Tuning a minibinder against an abasic site processing protein

The surface this binder covered on its target, an abasic site processing protein, mixed basic side chains with exposed aromatic and aliphatic ones and took in both ends of the target chain. The binder was a 94-residue, three-helix design. Every structure and binding outcome here was computed, not measured.

Target sequence: MYIGLGIRKKLKDLQQRFQAPGLTVTAKAFKPTPQVSGTDLPYWPVITAANPTELQLFRWGLLSPDTRPEQVQSTPLRRLHLPTEEVVKRTFSNQPLEQGQRCLVLADCFYIHRHEGKNRVLYQISLRYNQLFALAGIFQIWEQDTQTIPTFSLLTTPANSLLAFLNNKYQRMPVIIDPEAEPLWNSTLPFSDPAIQSLLHPFDPAQLKAERLTHTEQLSLFD

Starting binder: SDEKDDVSKEDYEDFLLDLVEKFKAEAEKVLKAKGYKAKLKKLFKAFLASAKADYDQVLAMIADPKTTDDDLAEFIFKSKQSFEAQLAAIKAVN

In silico complex, binder last:
Amino acid sequence: MYIGLGIRKKLKDLQQRFQAPGLTVTAKAFKPTPQVSGTDLPYWPVITAANPTELQLFRWGLLSPDTRPEQVQSTPLRRLHLPTEEVVKRTFSNQPLEQGQRCLVLADCFYIHRHEGKNRVLYQISLRYNQLFALAGIFQIWEQDTQTIPTFSLLTTPANSLLAFLNNKYQRMPVIIDPEAEPLWNSTLPFSDPAIQSLLHPFDPAQLKAERLTHTEQLSLFD
Amino acid sequence: SDEKDDVSKEDYEDFLLDLVEKFKAEAEKVLKAKGYKAKLKKLFKAFLASAKADYDQVLAMIADPKTTDDDLAEFIFKSKQSFEAQLAAIKAVN
């Protein structure tokens, strides 16, 4: 499953919405980016628990610390998403996932494909008033010699009724963190804490809207 | 593997479909700006043939118990690199 992300809002809007006035050097260059695919391994705005008032850019596609340098471009294509069921399983079995840290992954929309017969149709999902929101992520910093690659993966959960209809192939969705719970997700509480575990649920479909995107530039030469 | 997500047949299907959609979008942009419909159609047909070959190879690798998760990830990355080269070819059409 490959999800896209978008931010149409300006950097100032991100800083204000998330109470994150700090910017890393790389984050200062961030521009509104309406749509990216995870397969492009984009650098994307995140807020970590360790730096809760600072916007950072992390590369989409999780790298474990033992990833060999020649694999830092290939391994991420399999590490864009992590099911919440695996987070729960690993948390209570002392798996290496406990070395990863939580982050908020910022967006104002995300993208999925609906399979409609032989057609694959892109849908844009946003909050009802196009407001900024945060997705639940985990991050790892890959570091060797002269290279540092900060990376993240998105958590996914069984879809709500809307996303079960739209993402009909996979019936999953990213975990959207309720705004009031964002500090809790980015807290120092362990993954095993019931308060953290309670956040790993599908978002209320009544607060979402979906837009079917048109294919107005398709050419008959491809039919 | 404890932390690794295996690439399923369904994941690779979506990966290739994303590449096809990206290639179509770029080809449409070039056609609108430059023309060259016959050349673009030829490049797209060649792309579809290579995408089918890569798909068949991924299925074979998934079925082979000797294939590692790293072997599969590396193949998918090489497939993506081949796509990027073909994408550059449509941008350079004249």
């Amino acid at each position: 499953m490959y999800i896209g992300l978008g931010i149409r809002k300006k950097l100032k809007d991100l800083q204000q919405r998330f109470q994150a006035p700090g910017l890393t050097v790389t984050a200062k260059a961030f521009k509104p980016t309406p749509q990216v695919s995870g397969t492009d391994l984009p650098y994307w705005p995140v807020i970590t628990a360790a730096n809760p008032t600072e916007l950072q850019l992390f590369r989409w596609g999780l790298l474990s610390p033992d990833t060999r340098p020649e694999q830092v471009q290939s391994t991420p294509l399999r590490r864009l998403h992590l099911p919440t069921e695996e987070v729960v399983k690993r948390t209570f079995s002392n798996q290496p996932l406990e070395q990863g840290q939580r982050c908020l992954v910022l967006a104002d929309c995300f993208y999925i494909h609906r399979h409609e017969g032989k057609n694959r149709v892109l849908y844009q999902i946003s909050l009802r008033y196009n407001q900024l929101f945060a997705l639940a992520g985990i991050f790892q910093i890959w570091e060797q010699d002269t290279q540092t690659i900060p990376t993240f993966s998105l958590l996914t959960t069984p879809a709500n009724s809307l996303l079960a209809f739209l993402n009909n192939k996979y019936q999953r969705m990213p975990v959207i963190i309720d705004p009031e719970a964002e500090p809790l997700w980015n807290s120092t509480l362990p993954f095993s804490d019931p308060a953290i575990q309670s956040l790993l649920h599908p978002f209320d479909p009544a607060q979402l809207k979906a837009e079917r995107l048109t294919h107005t530039e398709q050419l008959s030469l491809f039919d | 593997s404890d932390e690794k997500d295996d690439v399923s047949k369904e994941d690779y299907e979506d990966f290739l479909l994303d590449l096809v959609e990206k290639f179509k979008a770029e080809a449409e942009k070039v056609l609108k700006a430059k023309g060259y419909k016959a050349k673009l159609k030829k490049l797209f047909k060649a792309f579809l043939a290579s995408a089918k070959a890569d798909y068949d190879q991924v299925l074979a690798m998934i079925a082979d118990p000797k294939t590692t998760d790293d072997d599969l990830a590396e193949f998918i990355f090489k497939s993506k690199q081949s796509f990027e080269a073909q994408l550059a070819a449509i941008k350079a059409v004249n």

Each round mutated the running best, initially the starting binder. Residues belong to the binder unless marked as the target's.

Round 1 changed Asp5 to Gln, Lys22 to Tyr and Lys80 to Thr, and predicted engagement with the target faded. Position 5 lost its backbone hydrogen bond to target Arg78, and the pose shifted. Neutral Tyr22 could not keep the salt bridge to target Asp40, which may have contributed.

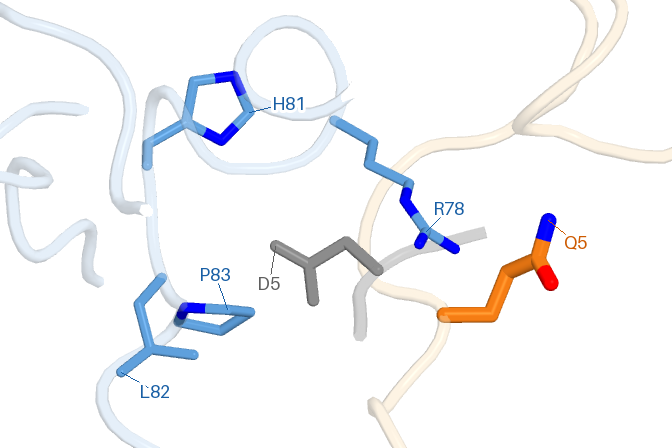
Asp5 to Gln near target Arg78 and His81, with the old side chain gray, the new one orange and target residues blue. In every panel, a dashed line is a polar contact in that particular model; the discussion ignores those that don't recur across predictions.

For round 2, Asp2 to Leu and Glu21 to Asp, the computed verdict was greatly reduced binding. Asp2's backbone had bonded to target Arg90, and Glu21 had paired with target Arg120. A shorter acid might not reach, but no reliable pose emerged to check.

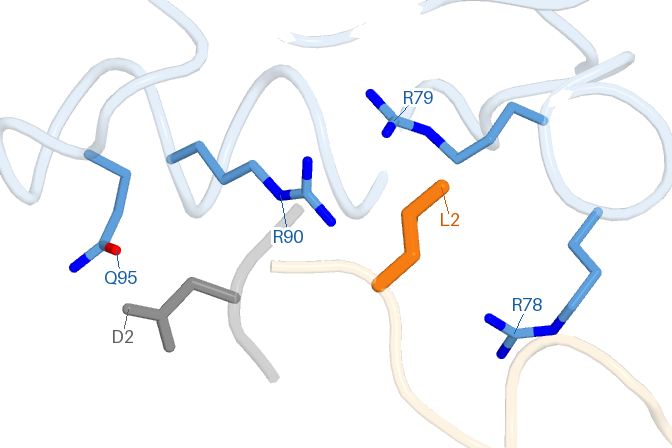
Asp2 to Leu, overlaid on the earlier pose, near target Arg79 and Arg90.

Round 3, Lys41 to Val and Phe77 to Thr, was expected to weaken the complex severely. Lys41 had no lasting contact, whereas Phe77 in helix 3 had rested against target Gln73 and Ser74. That made the lost ring the likelier cause, although the variant could not be placed reliably.

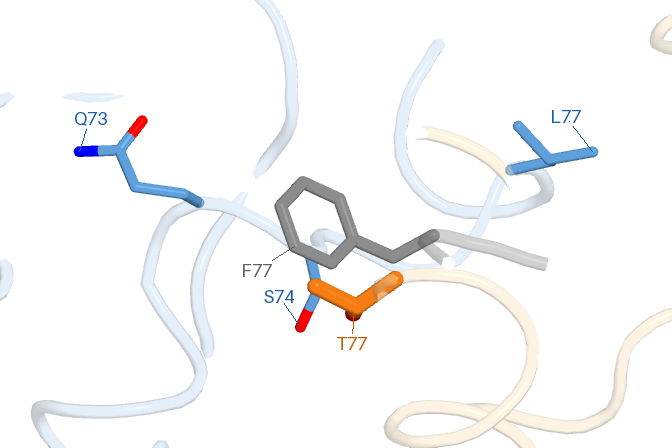
Phe77 to Thr near target Gln73, Ser74 and Leu77.

Under round 4's Glu10 to Tyr and Phe77 to Leu, the modelled interaction was essentially unaffected. In a shifted pose, Tyr10 only grazed target Tyr170, while the new leucine still met target Gln73. Fresh contacts from Phe15 and Asp18 may have offset the losses.

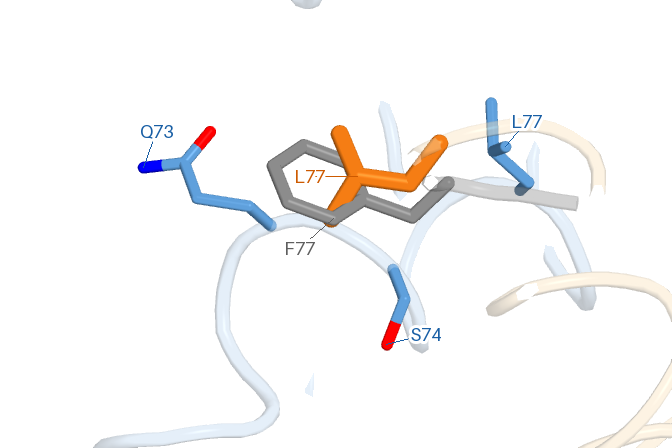
Phe77 to Leu near target Gln73 and Ser74.

With Phe44 to Trp and Glu74 to Asp in round 5, predicted engagement stayed steady. Position 44 left target Phe222 and position 74 lost a marginal touch on target Ser74, suggesting neither contact was essential.

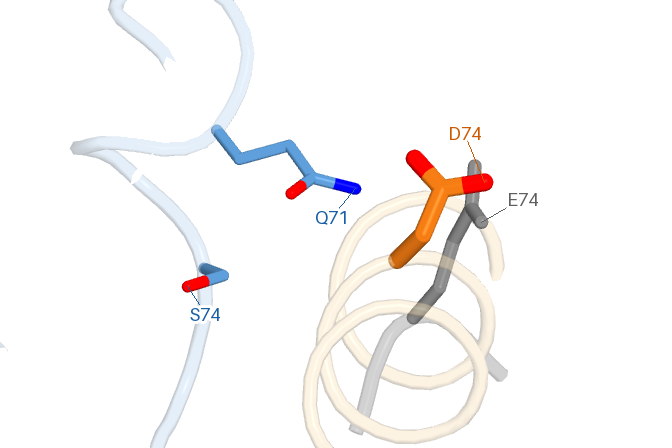
Glu74 to Asp near target Gln71 and Ser74.

Round 6 combined Leu17 to Tyr, Leu31 to Lys and Phe77 to Leu, and the verdict was reduced predicted binding. Tyr17 reached target Leu219 and Leu221, but the pose moved and Glu21 lost its salt bridge to target Arg120, perhaps a poor trade.

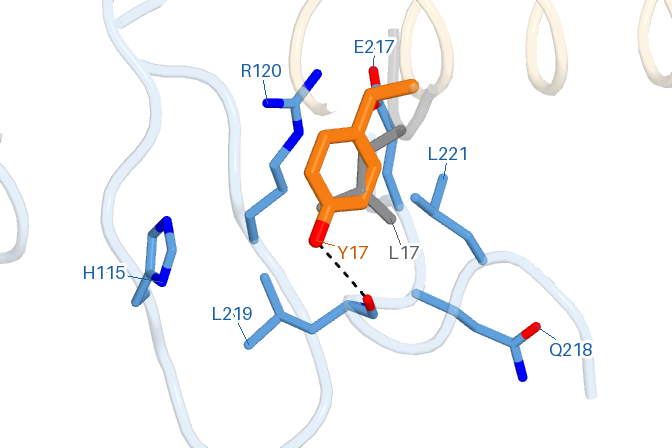
Leu17 to Tyr near target Arg120, Leu219 and Leu221.

Round 7, Lys4 to Arg and Phe77 to Tyr, was expected to leave the complex about unchanged. Arg4 stayed peripheral, and tyrosine kept a ring against target Gln73 and Ser74. The starting binder remained the running best.

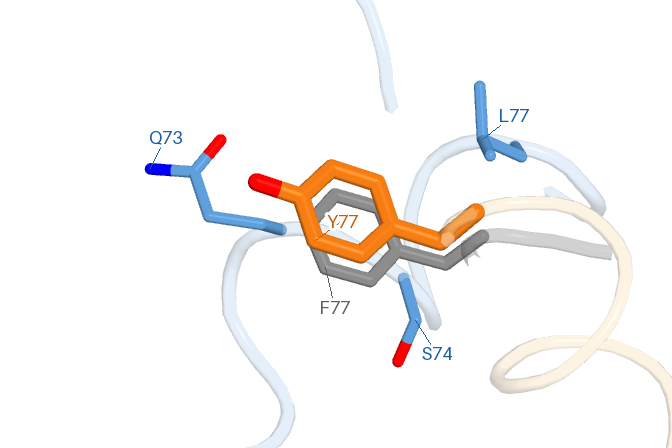
Phe77 to Tyr near target Gln73 and Ser74.

Under round 8's Asp5 to Asn and Asp69 to His, the predicted interaction was strongly favoured, and this became the running best. Asn5 hydrogen bonded to target Arg78, and His69 lay against that arginine, where Asp69 had made no lasting contact. The pose shifted, pairing Val7's backbone with that of target Arg78 and bringing Asp6 to target Leu82 and Arg90. Removing two charges from acidic stretches may have helped them gather around the arginine, but neither mutation was tested alone.

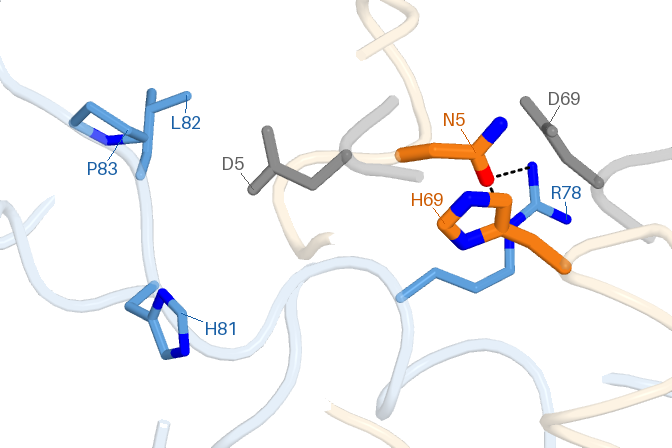
Asp5 to Asn and Asp69 to His around target Arg78.

In round 9, with Asp70 to Ser, Glu74 to Asn and Ile76 to Asn, modelled engagement faded sharply. Asp70's salt bridge to target Arg78 became a hydrogen bond, position 74 lost its bond to target Ser74, and polar Asn76 hardly reached target Leu77. Helix 3 seemingly gave up too much at once.

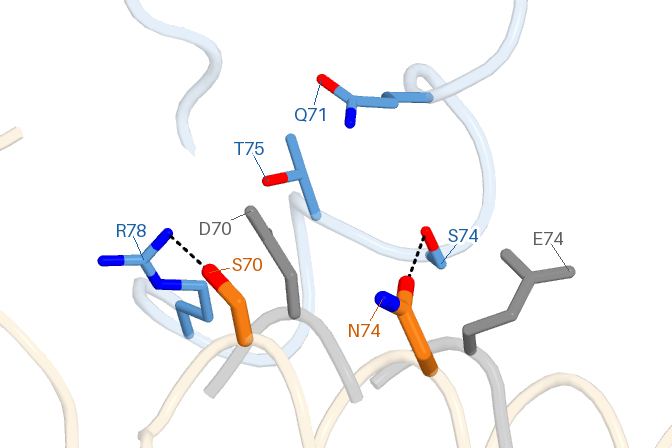
Asp70 to Ser and Glu74 to Asn near target Ser74 and Arg78.

The computed verdict on round 10, Tyr12 to Val, Glu74 to Leu and Lys80 to Glu, was far weaker binding. No dependable pose resulted. Lys80 had donated a hydrogen bond to the backbone of target Thr39, which glutamate cannot do, and nearby target Asp40 may have repelled the new acid.

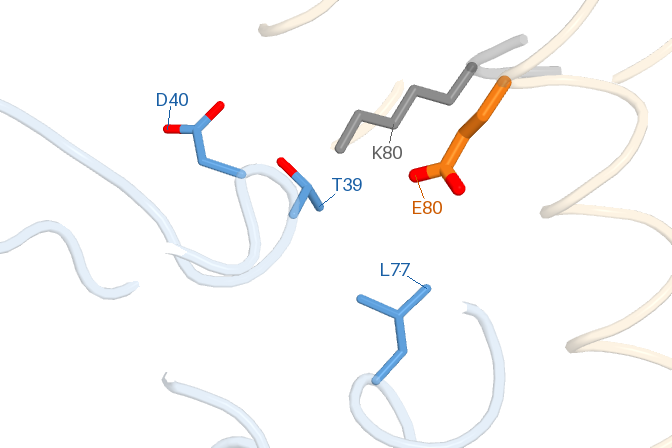
Lys80 to Glu, overlaid on the earlier pose, near target Thr39 and Asp40.

Round 11, Lys22 to Arg and Glu74 to Val, was expected to leave the complex much as it was, and was not kept. Arginine preserved the salt bridge to target Asp40. Val74 dropped the hydrogen bond to target Ser74, so that bond alone probably did not explain the previous two results.

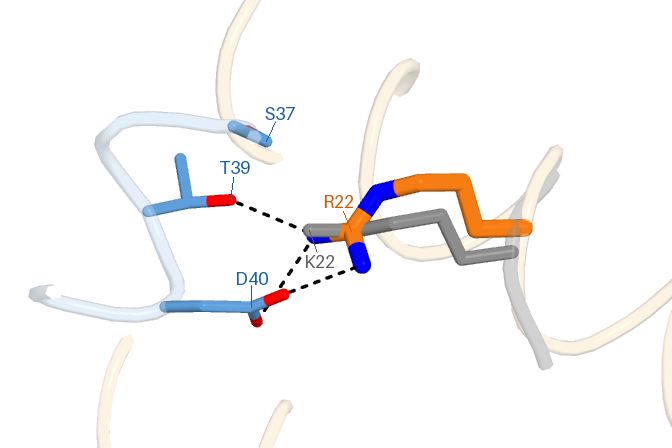
Lys22 to Arg near target Ser37, Thr39 and Asp40.

Under round 12's Asp6 to Trp, Lys22 to Tyr and Lys52 to Val, the modelled interaction was heavily disfavoured. Trp6 reached target Leu62 and Ile138 but forfeited salt bridges to target Arg79 and Arg90. Tyr22 lost all the lysine's polar contacts, while Val52 still met target Phe222. The extra packing apparently could not replace the charge pairs.

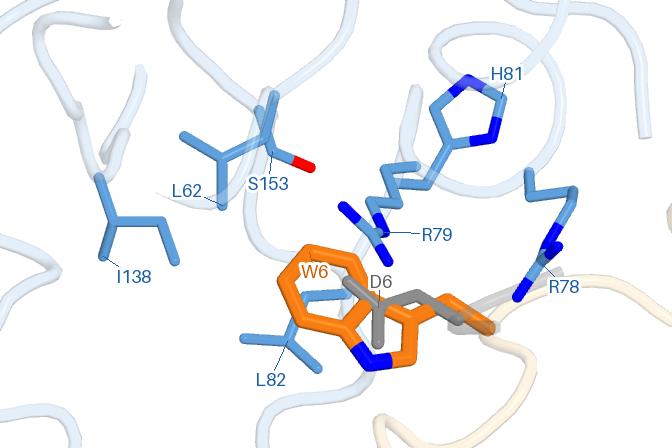
Asp6 to Trp near target Leu62, Arg79 and Ile138.

Round 13 brought Asn5 to Met, Phe15 to Met and Leu17 to Val, and predicted engagement intensified, making this the running best. Met5 exchanged the bond to target Arg78 for a backbone bond to target Arg79 and settled among target Leu82, Glu86, Val87 and Arg90. A flexible nonpolar chain plausibly suited that partly greasy patch. Credit may be shared, since Met15 traded target Leu80 for target Tyr2, and Val17 stayed on target Arg120.

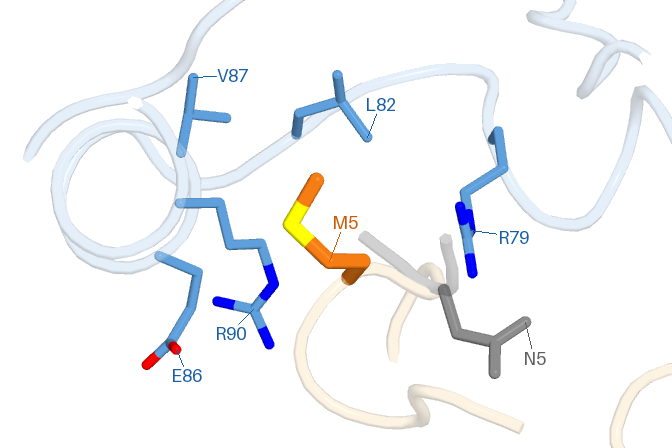
Asn5 to Met near target Leu82 and Val87, with the old binder overlaid on the new pose.

For round 14, Asp14 to Trp, Leu19 to Ser and Tyr55 to Ser, the verdict was much poorer predicted binding. Trp14 found new packing but lost salt bridges to target Arg120 and Lys169, and the pose moved. Neither serine held the target, so Tyr55's ring contact with target Phe222 was another possible cost.

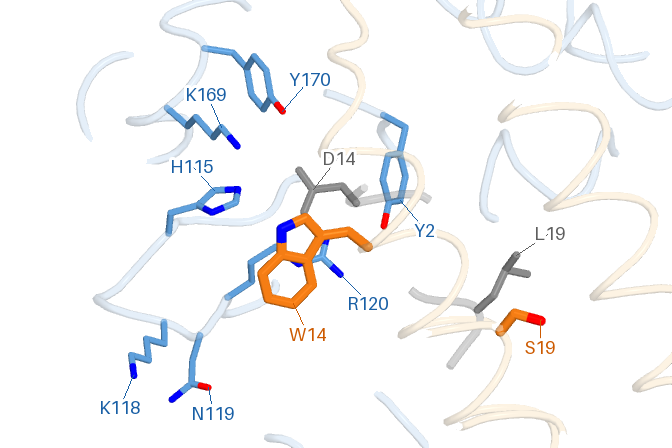
Asp14 to Trp and Leu19 to Ser, with target Tyr2, Arg120 and Lys169.

Round 15, Asp11 to Ile, Glu13 to His and His69 to Asp, was expected to weaken the complex drastically. Asp11 had hydrogen bonded to target Met1, Tyr2 and His81, Glu13 had paired with target Lys169, and His69 had leaned on target Arg78. Isoleucine's side chain cannot hydrogen bond, but without a trustworthy pose the cause stayed open.

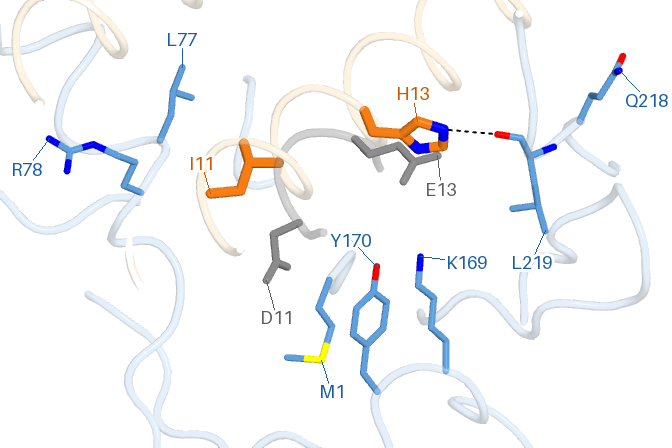
Asp11 to Ile and Glu13 to His near target Met1 and Lys169.

Under round 16's Asp14 to Glu, Asp18 to Trp and Leu48 to Arg, the computed interaction was strongly disfavoured. Glu14 kept the charge yet lost both salt bridges, Trp18 gained packing but dropped the hydrogen bond to target Ser37, and Arg48 left target Phe222. The added bulk may have disturbed a closely fitted polar network.

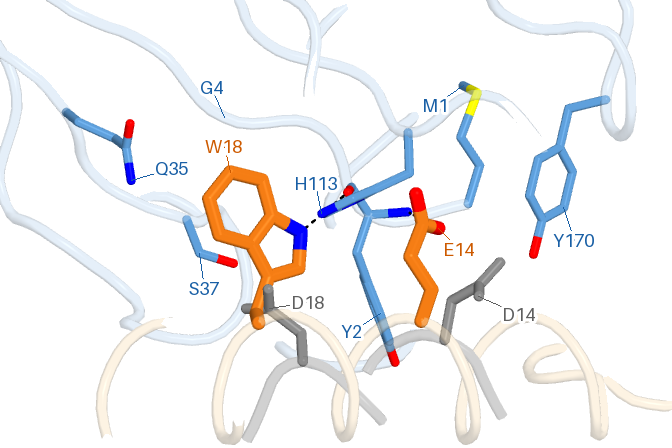
Asp18 to Trp and Asp14 to Glu near target Tyr2 and Ser37.

With Asp11 to Glu, Met15 to Gln and Val17 to Leu in round 17, predicted engagement held steady, and the running best stayed. Glu11 still bonded to target Met1 and His81, Gln15 still lay against target Tyr2 and Thr39, and Leu17 met target Arg120. This tolerance hinted that Met5 mattered most in round 13.

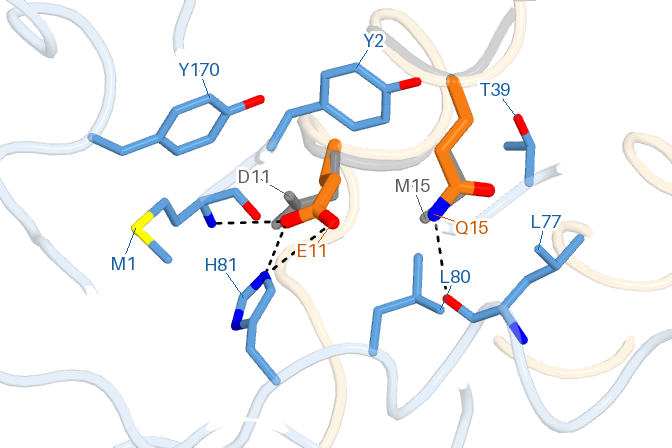
Asp11 to Glu and Met15 to Gln near target Met1, Tyr2 and His81.

The modelled verdict on round 18, Asp11 to Met and Glu21 to Ser, was greatly reduced binding. No convincing pose remained. Both acids had held polar partners, Asp11 at the target's amino terminus and Glu21 at target Arg120 and Thr216, so either loss could have been responsible.

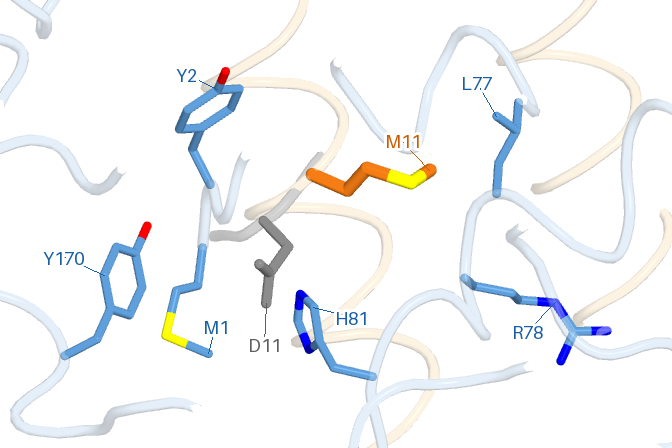
Asp11 to Met near target Met1, Tyr2 and His81.

The best design overall came from round 13. It carried Asp5 to Met, Phe15 to Met, Leu17 to Val and Asp69 to His, and had a confidently modelled interface and far better predicted binding than the start.

Final binder: SDEKMDVSKEDYEDMLVDLVEKFKAEAEKVLKAKGYKAKLKKLFKAFLASAKADYDQVLAMIADPKTTHDDLAEFIFKSKQSFEAQLAAIKAVN

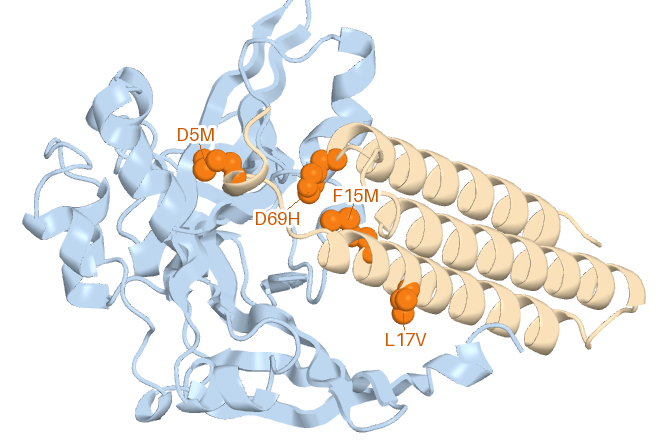
The final complex, with the target pale blue, the binder pale orange and side chains changed from the start as orange spheres.

The predictions favoured an acidic face on helix 1, with Asp or Glu at 11 for the target's amino terminus, Asp14 and Glu21 for target Arg120, and Asp18 for target Tyr2 and Ser37, followed by Lys or Arg at 22. They also favoured Met5 against target Leu82 and Val87, and Asp6, His69 and Asp70 around target Arg78. Leu48 and Tyr55 covered target Phe222, Ile76 covered target Leu77, and position 77 accepted Phe, Tyr or Leu. Because mutations came in groups, these preferences remained inferences. The changes the predictions most consistently argued against were bulky hydrophobic replacements for interface acids, even when they added packing.